# Side-chain swaps in a minibinder against a MoaD/ThiS family protein

The target is a bacterial MoaD/ThiS family protein.

Target sequence: MRIEVVTWVTKLTGGDGTQRQQFDEPVATGATVRSVLRQFSLRFPQLHEALWDRQSEDLAEHIEVLVNDTVLGISHTLDSEVKEGDRISLVGAFIRSPGVPRRDLCPHPRSP

Starting binder sequence: SAYGFPFSDNLLLSIVALIGKIIRKTGKLYSAKEMAELIYKEFKEDGVSKAQLTRAGDLFLLKNYGIPPQ

Folding the sequences together gives this model.
């Protein structure tokens, strides 16, 4: 299966905060959104700290999780099974990065 | 670009992520137009129109809830 990392979240997985990263991940029989994300985030300590709420073992508010372009909590949950061919996207919740203007969402400033 | 949206997939995913966050915080489901109004100020300086945001809201409702655009 594939994990996409986008926006400022890419800084937590070795990226530049703008360019999308894609990772191919193994899918064990009976794997869930939770198990795949937990295994993936253990390889990236900064992502692990940002993705999980330590108290609840649930997702923190800072990173949105999409499964096949759908927001988690509607058709899928953390405990939903995943299969080969599925795609999970880790998208930074819309906040201005500290010290960075919102125009960072657009790589090209307006020009005539 | 994907889904007829004129900007990168990163911008589309950022719009979808912001919509999801708003719905989770308020517990209310919004129309595509209502969603566009709620988020327009965050995207207007990037050249994104309310019509484009409404289109993104239509896709969100269809994909996440099975609600066809009206």
């Amino acid at each position: 299966m594939r994990i996409e990392v986008v926006t400022w979240v890419t800084k937590l997985t070795g990226g530049d905060g703008t360019q999308r990263q894609q990772f191919d991940e193994p899918v064990a029989t009976g794997a869930t959104v939770r198990s795949v994300l937990r295994q993936f985030s253990l390889r990236f300590p900064q992502l692990h700290e940002a993705l999980w709420d330590r108290q609840s073992e649930d997702l923190a508010e800072h990173i949105e999780v999409l499964v096949n372009d759908t927001v988690l909590g509607i058709s899928h949950t953390l405990d939903s099974e995943v299969k080969e061919g599925d795609r999970i996207s880790l998208v930074g919740a819309f906040i201005r990065s500290p010290g960075v203007p919102r125009r960072d969402l657009c790589p090209h400033p307006r020009s005539p | 670009s994907a889904y007829g949206f004129p900007f990168s997939d990163n911008l589309l995913l950022s719009i979808v992520a912001l919509i999801g966050k708003i719905i989770r915080k308020t517990g209310k489901l919004y129309s595509a137009k209502e969603m566009a109004e709620l988020i327009y100020k965050e995207f207007k300086e990037d050249g994104v129109s309310k019509a484009q945001l409404t289109r993104a809201g239509d896709l969100f409702l269809l994909k996440n809830y099975g609600i066809p655009p009206q």

All structures and changes in binding described here are computed predictions, and none has been confirmed by measurement.

## Design 1

The predicted verdict on glycine in place of Asp9 and glutamate in place of Arg24, both in binder helix 1, is reduced binding. Originally, Asp9 forms a salt bridge with target Arg20, and Arg24 with target Glu64. The variant cannot be placed reliably, but Glu24 plausibly repels target Glu64, and glycine may loosen the helix. The starting design remains the current lead.

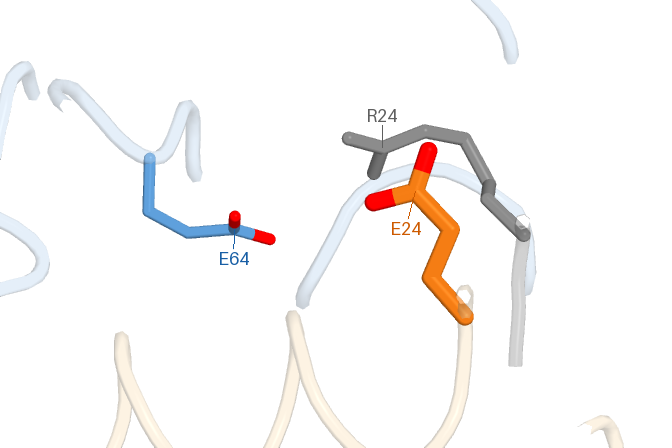
Glutamate in place of Arg24 near target Glu64, with the old side chain gray, the new one orange and target residues blue. Here and below, any dashes link polar atoms that lie close in one sampled model; the text follows the consensus of the predictions, so the two can differ.

## Design 2

With methionine in place of Phe60 and tryptophan in place of Tyr65, the modelled interaction loses strength against the current lead. The original helix 3 rings rest on target Val71 and Ile74, respectively. The new arrangement is uncertain, so a poorer fit to this hydrophobic patch is only an inference.

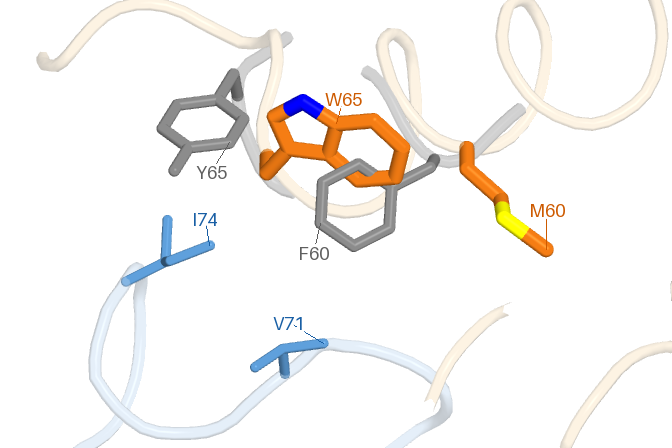
Tryptophan in place of Tyr65 and methionine in place of Phe60, overlaid on the earlier pose near target Val71 and Ile74.

## Design 3

Predicted binding with tryptophan in place of Leu18 and leucine in place of Lys21, both in helix 1, is about on par with the current lead. Trp18 keeps leucine's contact with target Phe94 and adds Ala93, which binder Ala17 now also reaches. Lys21 only grazes the target, whereas Leu21 lies against its Glu61 and Phe94. The extra packing brings no evident benefit, and neither swap is kept.

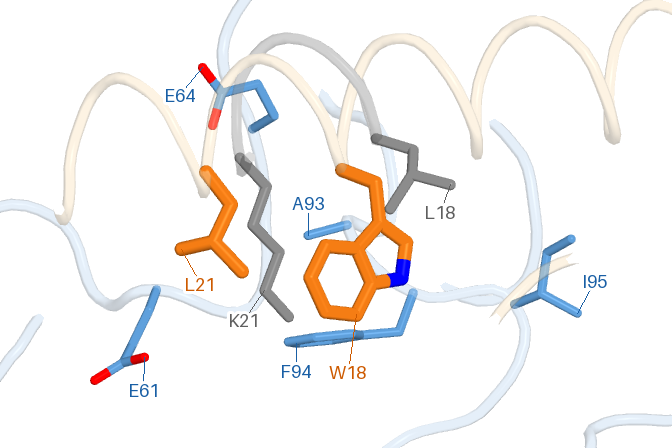
Leucine in place of Lys21 and tryptophan in place of Leu18, near target Glu61, Ala93 and Phe94.

## Design 4

Glutamate in place of Ser14 with arginine in place of Lys21 is predicted to benefit binding. Both original helix 1 residues merely brush the target. Glu14 lies against target Thr7 and forms a salt bridge with Arg102. Arg21 pairs with target Glu61 and Glu64, hydrogen bonds to the Glu61 backbone and touches Ile95. These matched charges probably outweigh binder Leu13's lost contact with target Val6. This design becomes the current lead.

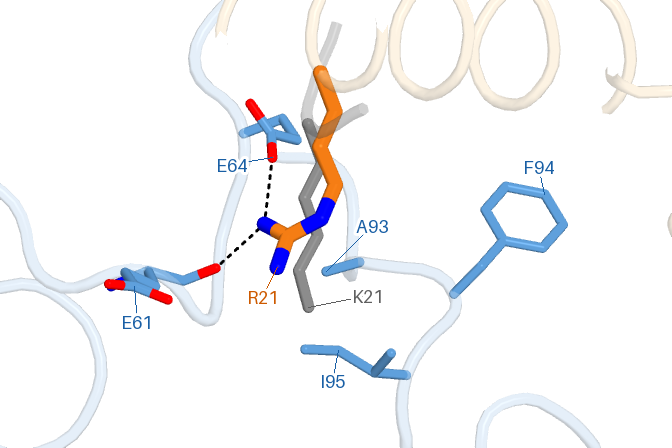
Arginine in place of Lys21, near target Glu61, Glu64 and Ile95.

## Design 5

Carrying tyrosine in place of both Leu18 and Phe60, the binder is expected to be much weaker than the current lead. In the lead, Leu18 meets target Phe94, while Phe60 covers target Val71 and Ile74. Hydroxyl groups may be costly to bury at these nonpolar sites, though there is no dependable structure to check.

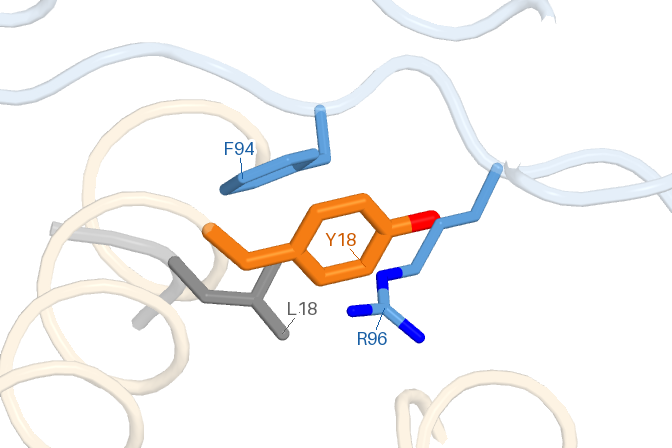
Tyrosine in place of Leu18, near target Phe94 and Arg96.

## Design 6

With aspartate in place of Tyr3 and lysine in place of Leu59, predicted affinity falls relative to the current lead. Tyr3, in the binder's opening loop, leans on target Asp69; aspartate loses that contact and may be repelled. Position 59 in helix 3 has no lasting target contact either way, so its role is unclear.

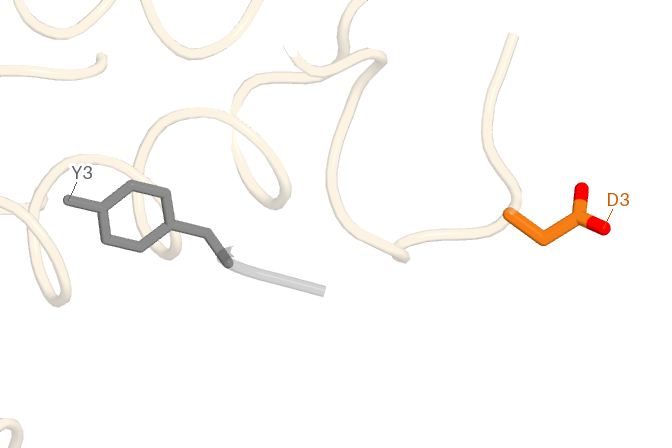
Aspartate in place of Tyr3, with the old binder overlaid on the new pose and no target residue close enough to draw.

## Design 7

The computed verdict on methionine in place of Leu13 and serine in place of Glu14 is reduced binding. Met13, in helix 1, adds target Val6 and Leu66 to the existing Val91 contact, but Ser14 gives up the salt bridge to target Arg102. The binder shifts, separating its Asn10 from target Arg20 and its Arg21 from target Glu64. Broader hydrophobic contact apparently fails to cover these polar losses.

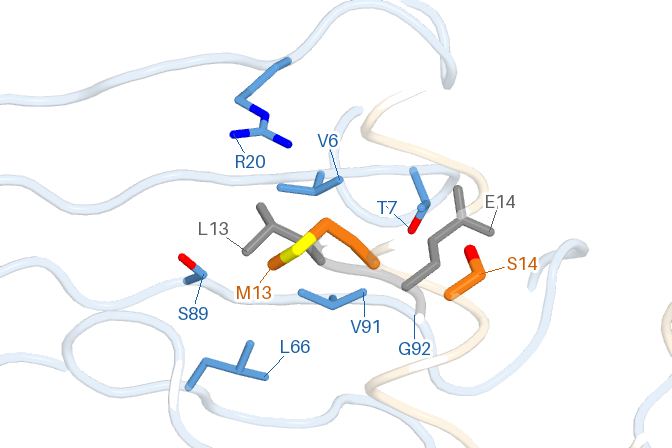
Methionine in place of Leu13 and serine in place of Glu14, near target Val6, Thr7, Leu66 and Val91.

## Design 8

With lysine in place of Tyr3 and asparagine in place of Ala17, the modelled interaction loses much of its strength against the current lead. Ala17, in helix 1, sits against target Glu64 and Val91, where a larger polar group may not fit. The ring touching target Asp69 is also removed, and the variant's position is too uncertain to separate these effects.

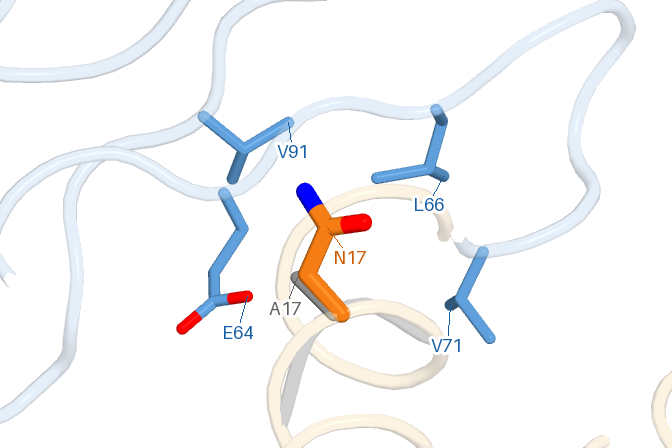
Asparagine in place of Ala17, overlaid on the earlier pose near target Glu64, Leu66, Val71 and Val91.

## Design 9

Predicted binding with tryptophan in place of Asp46 and valine in place of Phe60 is far worse than that of the current lead. Asp46, in helix 2, forms salt bridges with target Arg102 and Arg103, which tryptophan cannot do. Valine may also be too short to span target Val71 and Ile74. No trustworthy complex emerges.

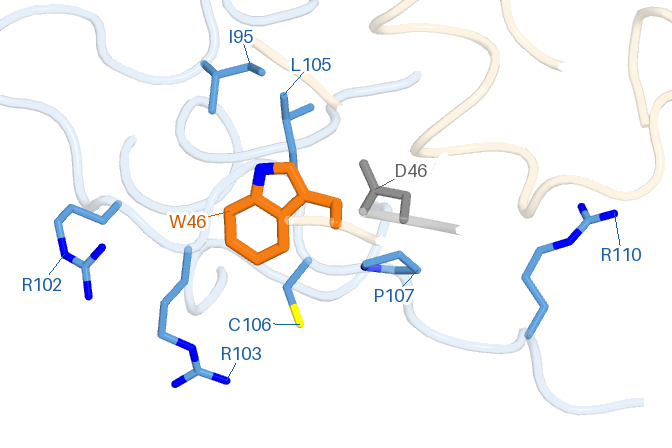
Tryptophan in place of Asp46, near target Arg102 and Arg103.

## Design 10

Tyrosine in place of Phe7 with histidine in place of Tyr65 is predicted to be highly detrimental to binding. Binder loop residue Phe7 has no persistent target contact, while Tyr65 rests on target Ile74. Histidine may cover that residue poorly, but the binding mode is unresolved and the contacts do not explain so large a drop.

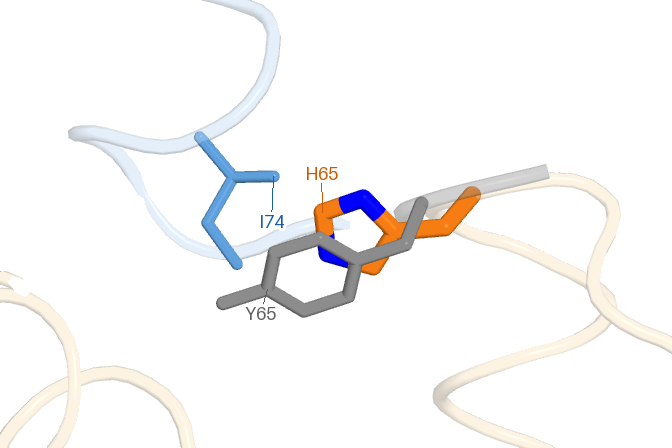
Histidine in place of Tyr65, near target Ile74.

## Design 11

Carrying lysine in place of Glu14 and arginine in place of Asp46, the binder is expected to be far weaker than the current lead. Both original acids pair with target Arg102, and Asp46 also with target Arg103. Reversing their charges probably turns attraction into repulsion, consistent with the lack of a convincing placement.

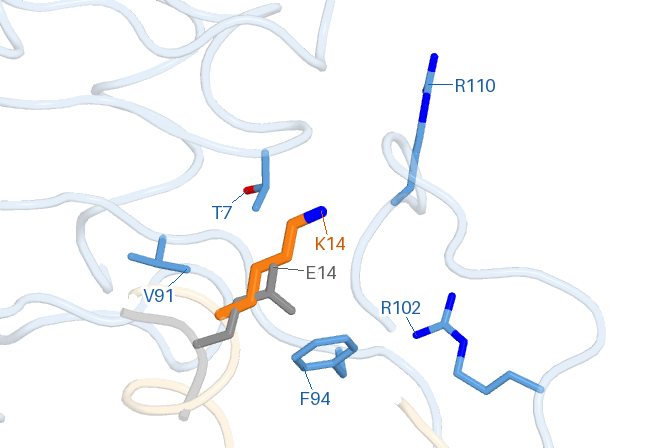
Lysine in place of Glu14, near target Thr7, Val91 and Arg102.

## Design 12

With tyrosine in place of Arg24 and aspartate in place of Glu42, predicted affinity falls steeply relative to the current lead. Tyrosine cannot retain the salt bridge to target Glu64, and the shorter acid in helix 2 may miss target Phe94, which Glu42 touches. Either could matter, as the new geometry is uncertain.

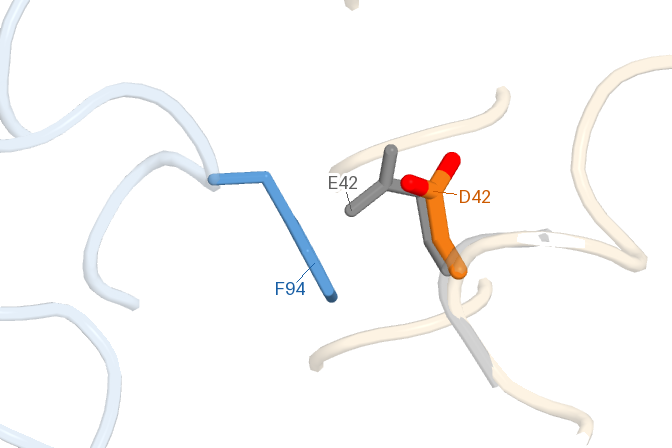
Aspartate in place of Glu42, overlaid on the earlier pose near target Phe94.

## Design 13

The predicted verdict on leucine in place of both Pro6 and Asn64 is greatly reduced binding. Asn64, in helix 3, nestles against target Thr70 and Ile74 and hydrogen bonds to the Val71 backbone, a bond leucine's side chain cannot make. Binder Pro6 has no stable target contact but may shape its loop. The variant's own contacts cannot be assigned reliably.

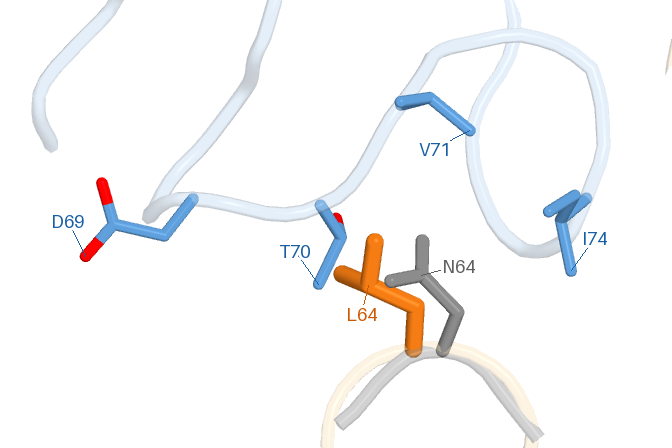
Leucine in place of Asn64, overlaid on the earlier pose near target Thr70, Val71 and Ile74.

## Design 14

With lysine in place of Tyr3 and isoleucine in place of Tyr65, the modelled interaction loses strength against the current lead. Lys3 loses tyrosine's contact with target Asp69 despite its complementary charge. Ile65 only skims target Ile74, which binder Asn64 also releases. Binder Leu13 regains target Val6, but Asn10 loses its hydrogen bond to target Arg20. The tyrosine rings seem to suit this target loop better.

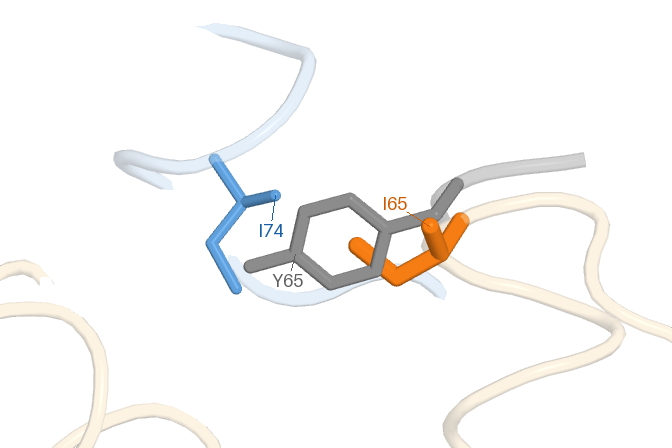
Isoleucine in place of Tyr65, near target Ile74.

## Design 15

Predicted binding with histidine in place of Asp9 and aspartate in place of Lys41 is far better than that of the current lead. In the lead, Asp9 hydrogen bonds to target Arg20 through its backbone; His9 lies against that arginine and hydrogen bonds to target Glu4. Binder Leu13 gains target Leu66 and Ser89, and binder Glu42 moves from target Phe94 to Arg96.

Position 41 in helix 2 makes no lasting target contact either way, though an acid might suit the target's arginine-rich tail at a distance. Neither swap can be credited alone, and both enter the new current lead.

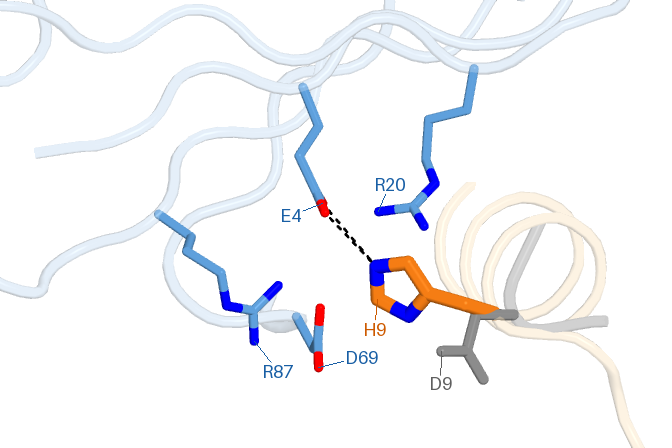
Histidine in place of Asp9, near target Glu4, Arg20, Asp69 and Arg87.

## Design 16

Valine in place of Leu18 with asparagine in place of Glu42 is predicted to be detrimental to binding. Val18 touches target Ala93 instead of Phe94. Glu42 lies along target Arg96 and bonds through its backbone to target Arg102, whereas Asn42 makes backbone-mediated hydrogen bonds with Arg96. Binder Asp46 also loses its salt bridge to target Arg103. Both poorer Phe94 coverage and lost charge may contribute.

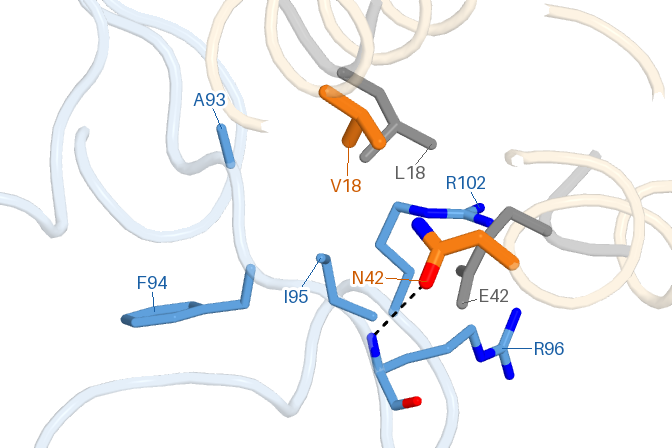
Asparagine in place of Glu42 and valine in place of Leu18, near target Ala93, Phe94, Arg96 and Arg102.

## Design 17

Carrying glutamate in place of His9 and serine in place of Leu18, the binder is expected to be much weaker than the current lead. Glu9 gains a salt bridge to target Arg20 but drops the bond to Glu4, and Ser18 no longer reaches target Phe94. Binder Arg21 and Lys25 lose their salt bridges to target Glu61, and Leu13 leaves target Leu66. The new charge pair and an added contact between Arg21 and target Ala93 apparently cannot compensate.

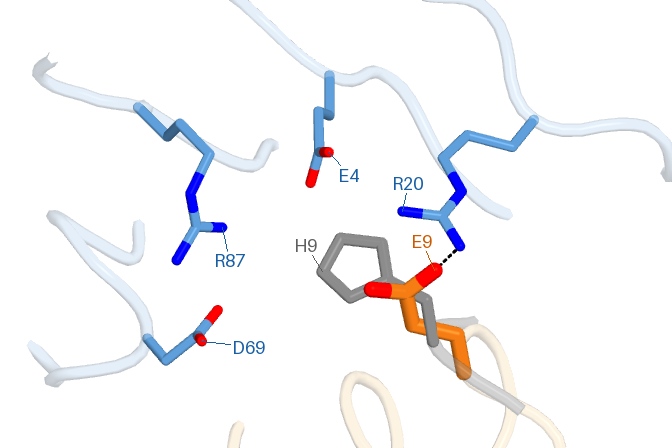
Glutamate in place of His9, near target Glu4, Arg20, Asp69 and Arg87.

## Design 18

With aspartate in place of Asn10 and phenylalanine in place of Val16, both in helix 1, predicted affinity rises relative to the current lead. Asp10 keeps asparagine's contact with target Arg20, adds a salt bridge to it and reaches target Val6. Phe16 extends valine's contact with target Leu66 to Asp69. These gains seem to outweigh His9 parting from target Glu4 and Leu13 from target Leu66. Both swaps are kept.

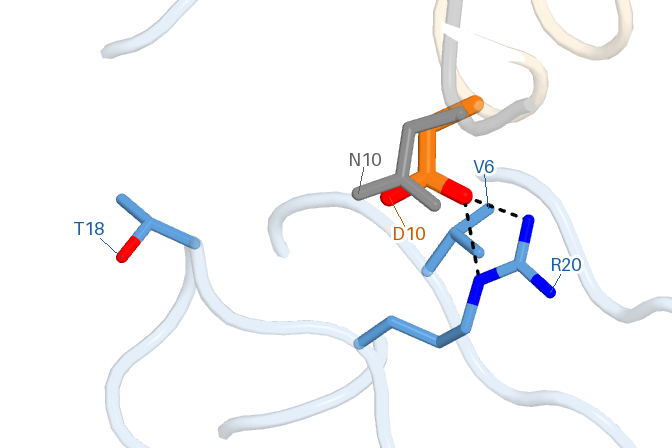
Aspartate in place of Asn10, near target Val6, Thr18 and Arg20.

## What the target wants from a binder

Design 18 is the best overall, with far better predicted binding than the start. It combines His9, Asp10, Glu14, Phe16, Arg21 and Asp41.

Final binder sequence: SAYGFPFSHDLLLEIFALIGRIIRKTGKLYSAKEMAELIYDEFKEDGVSKAQLTRAGDLFLLKNYGIPPQ

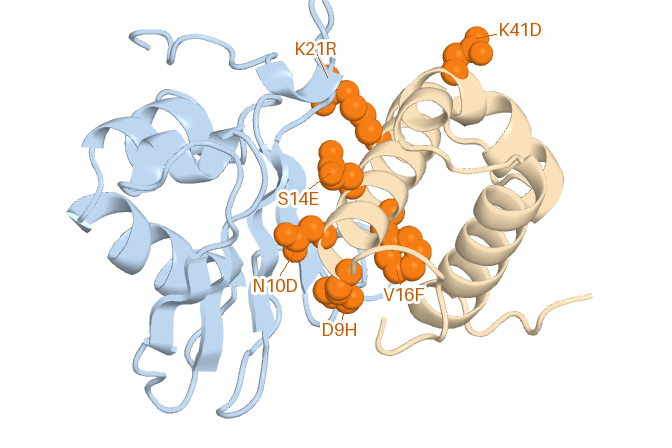
The whole final complex, with the target pale blue, the binder pale orange and side chains that differ from the start as orange spheres.

The predictions favor charges matched to each patch. Binder Asp10 pairs with target Arg20, and binder Glu14, Glu42 and Asp46 face the target's Arg96, Arg102 and Arg103 cluster. Binder Arg21, Arg24 and Lys25 meet the acidic patch at target Glu61 and Glu64.

They also favor close nonpolar fits: a small Ala17 against target Val91, Leu18 and Phe43 against target Phe94, and Phe16 against target Leu66. Along the target loop from Asp69 to Ile74, the preferred binder has aromatic rings at positions 3, 60 and 65, with hydrogen bonds from Tyr3 and His9 to target Asp69 and from Asn64 to the target Val71 backbone.

Because the swaps come in pairs, single-position preferences remain inferences. The predictions argue against reversing matched charges, enlarging binder Ala17, shortening Leu18 or making it polar, and giving up the rings or the hydrogen-bonding asparagine that hold the target loop.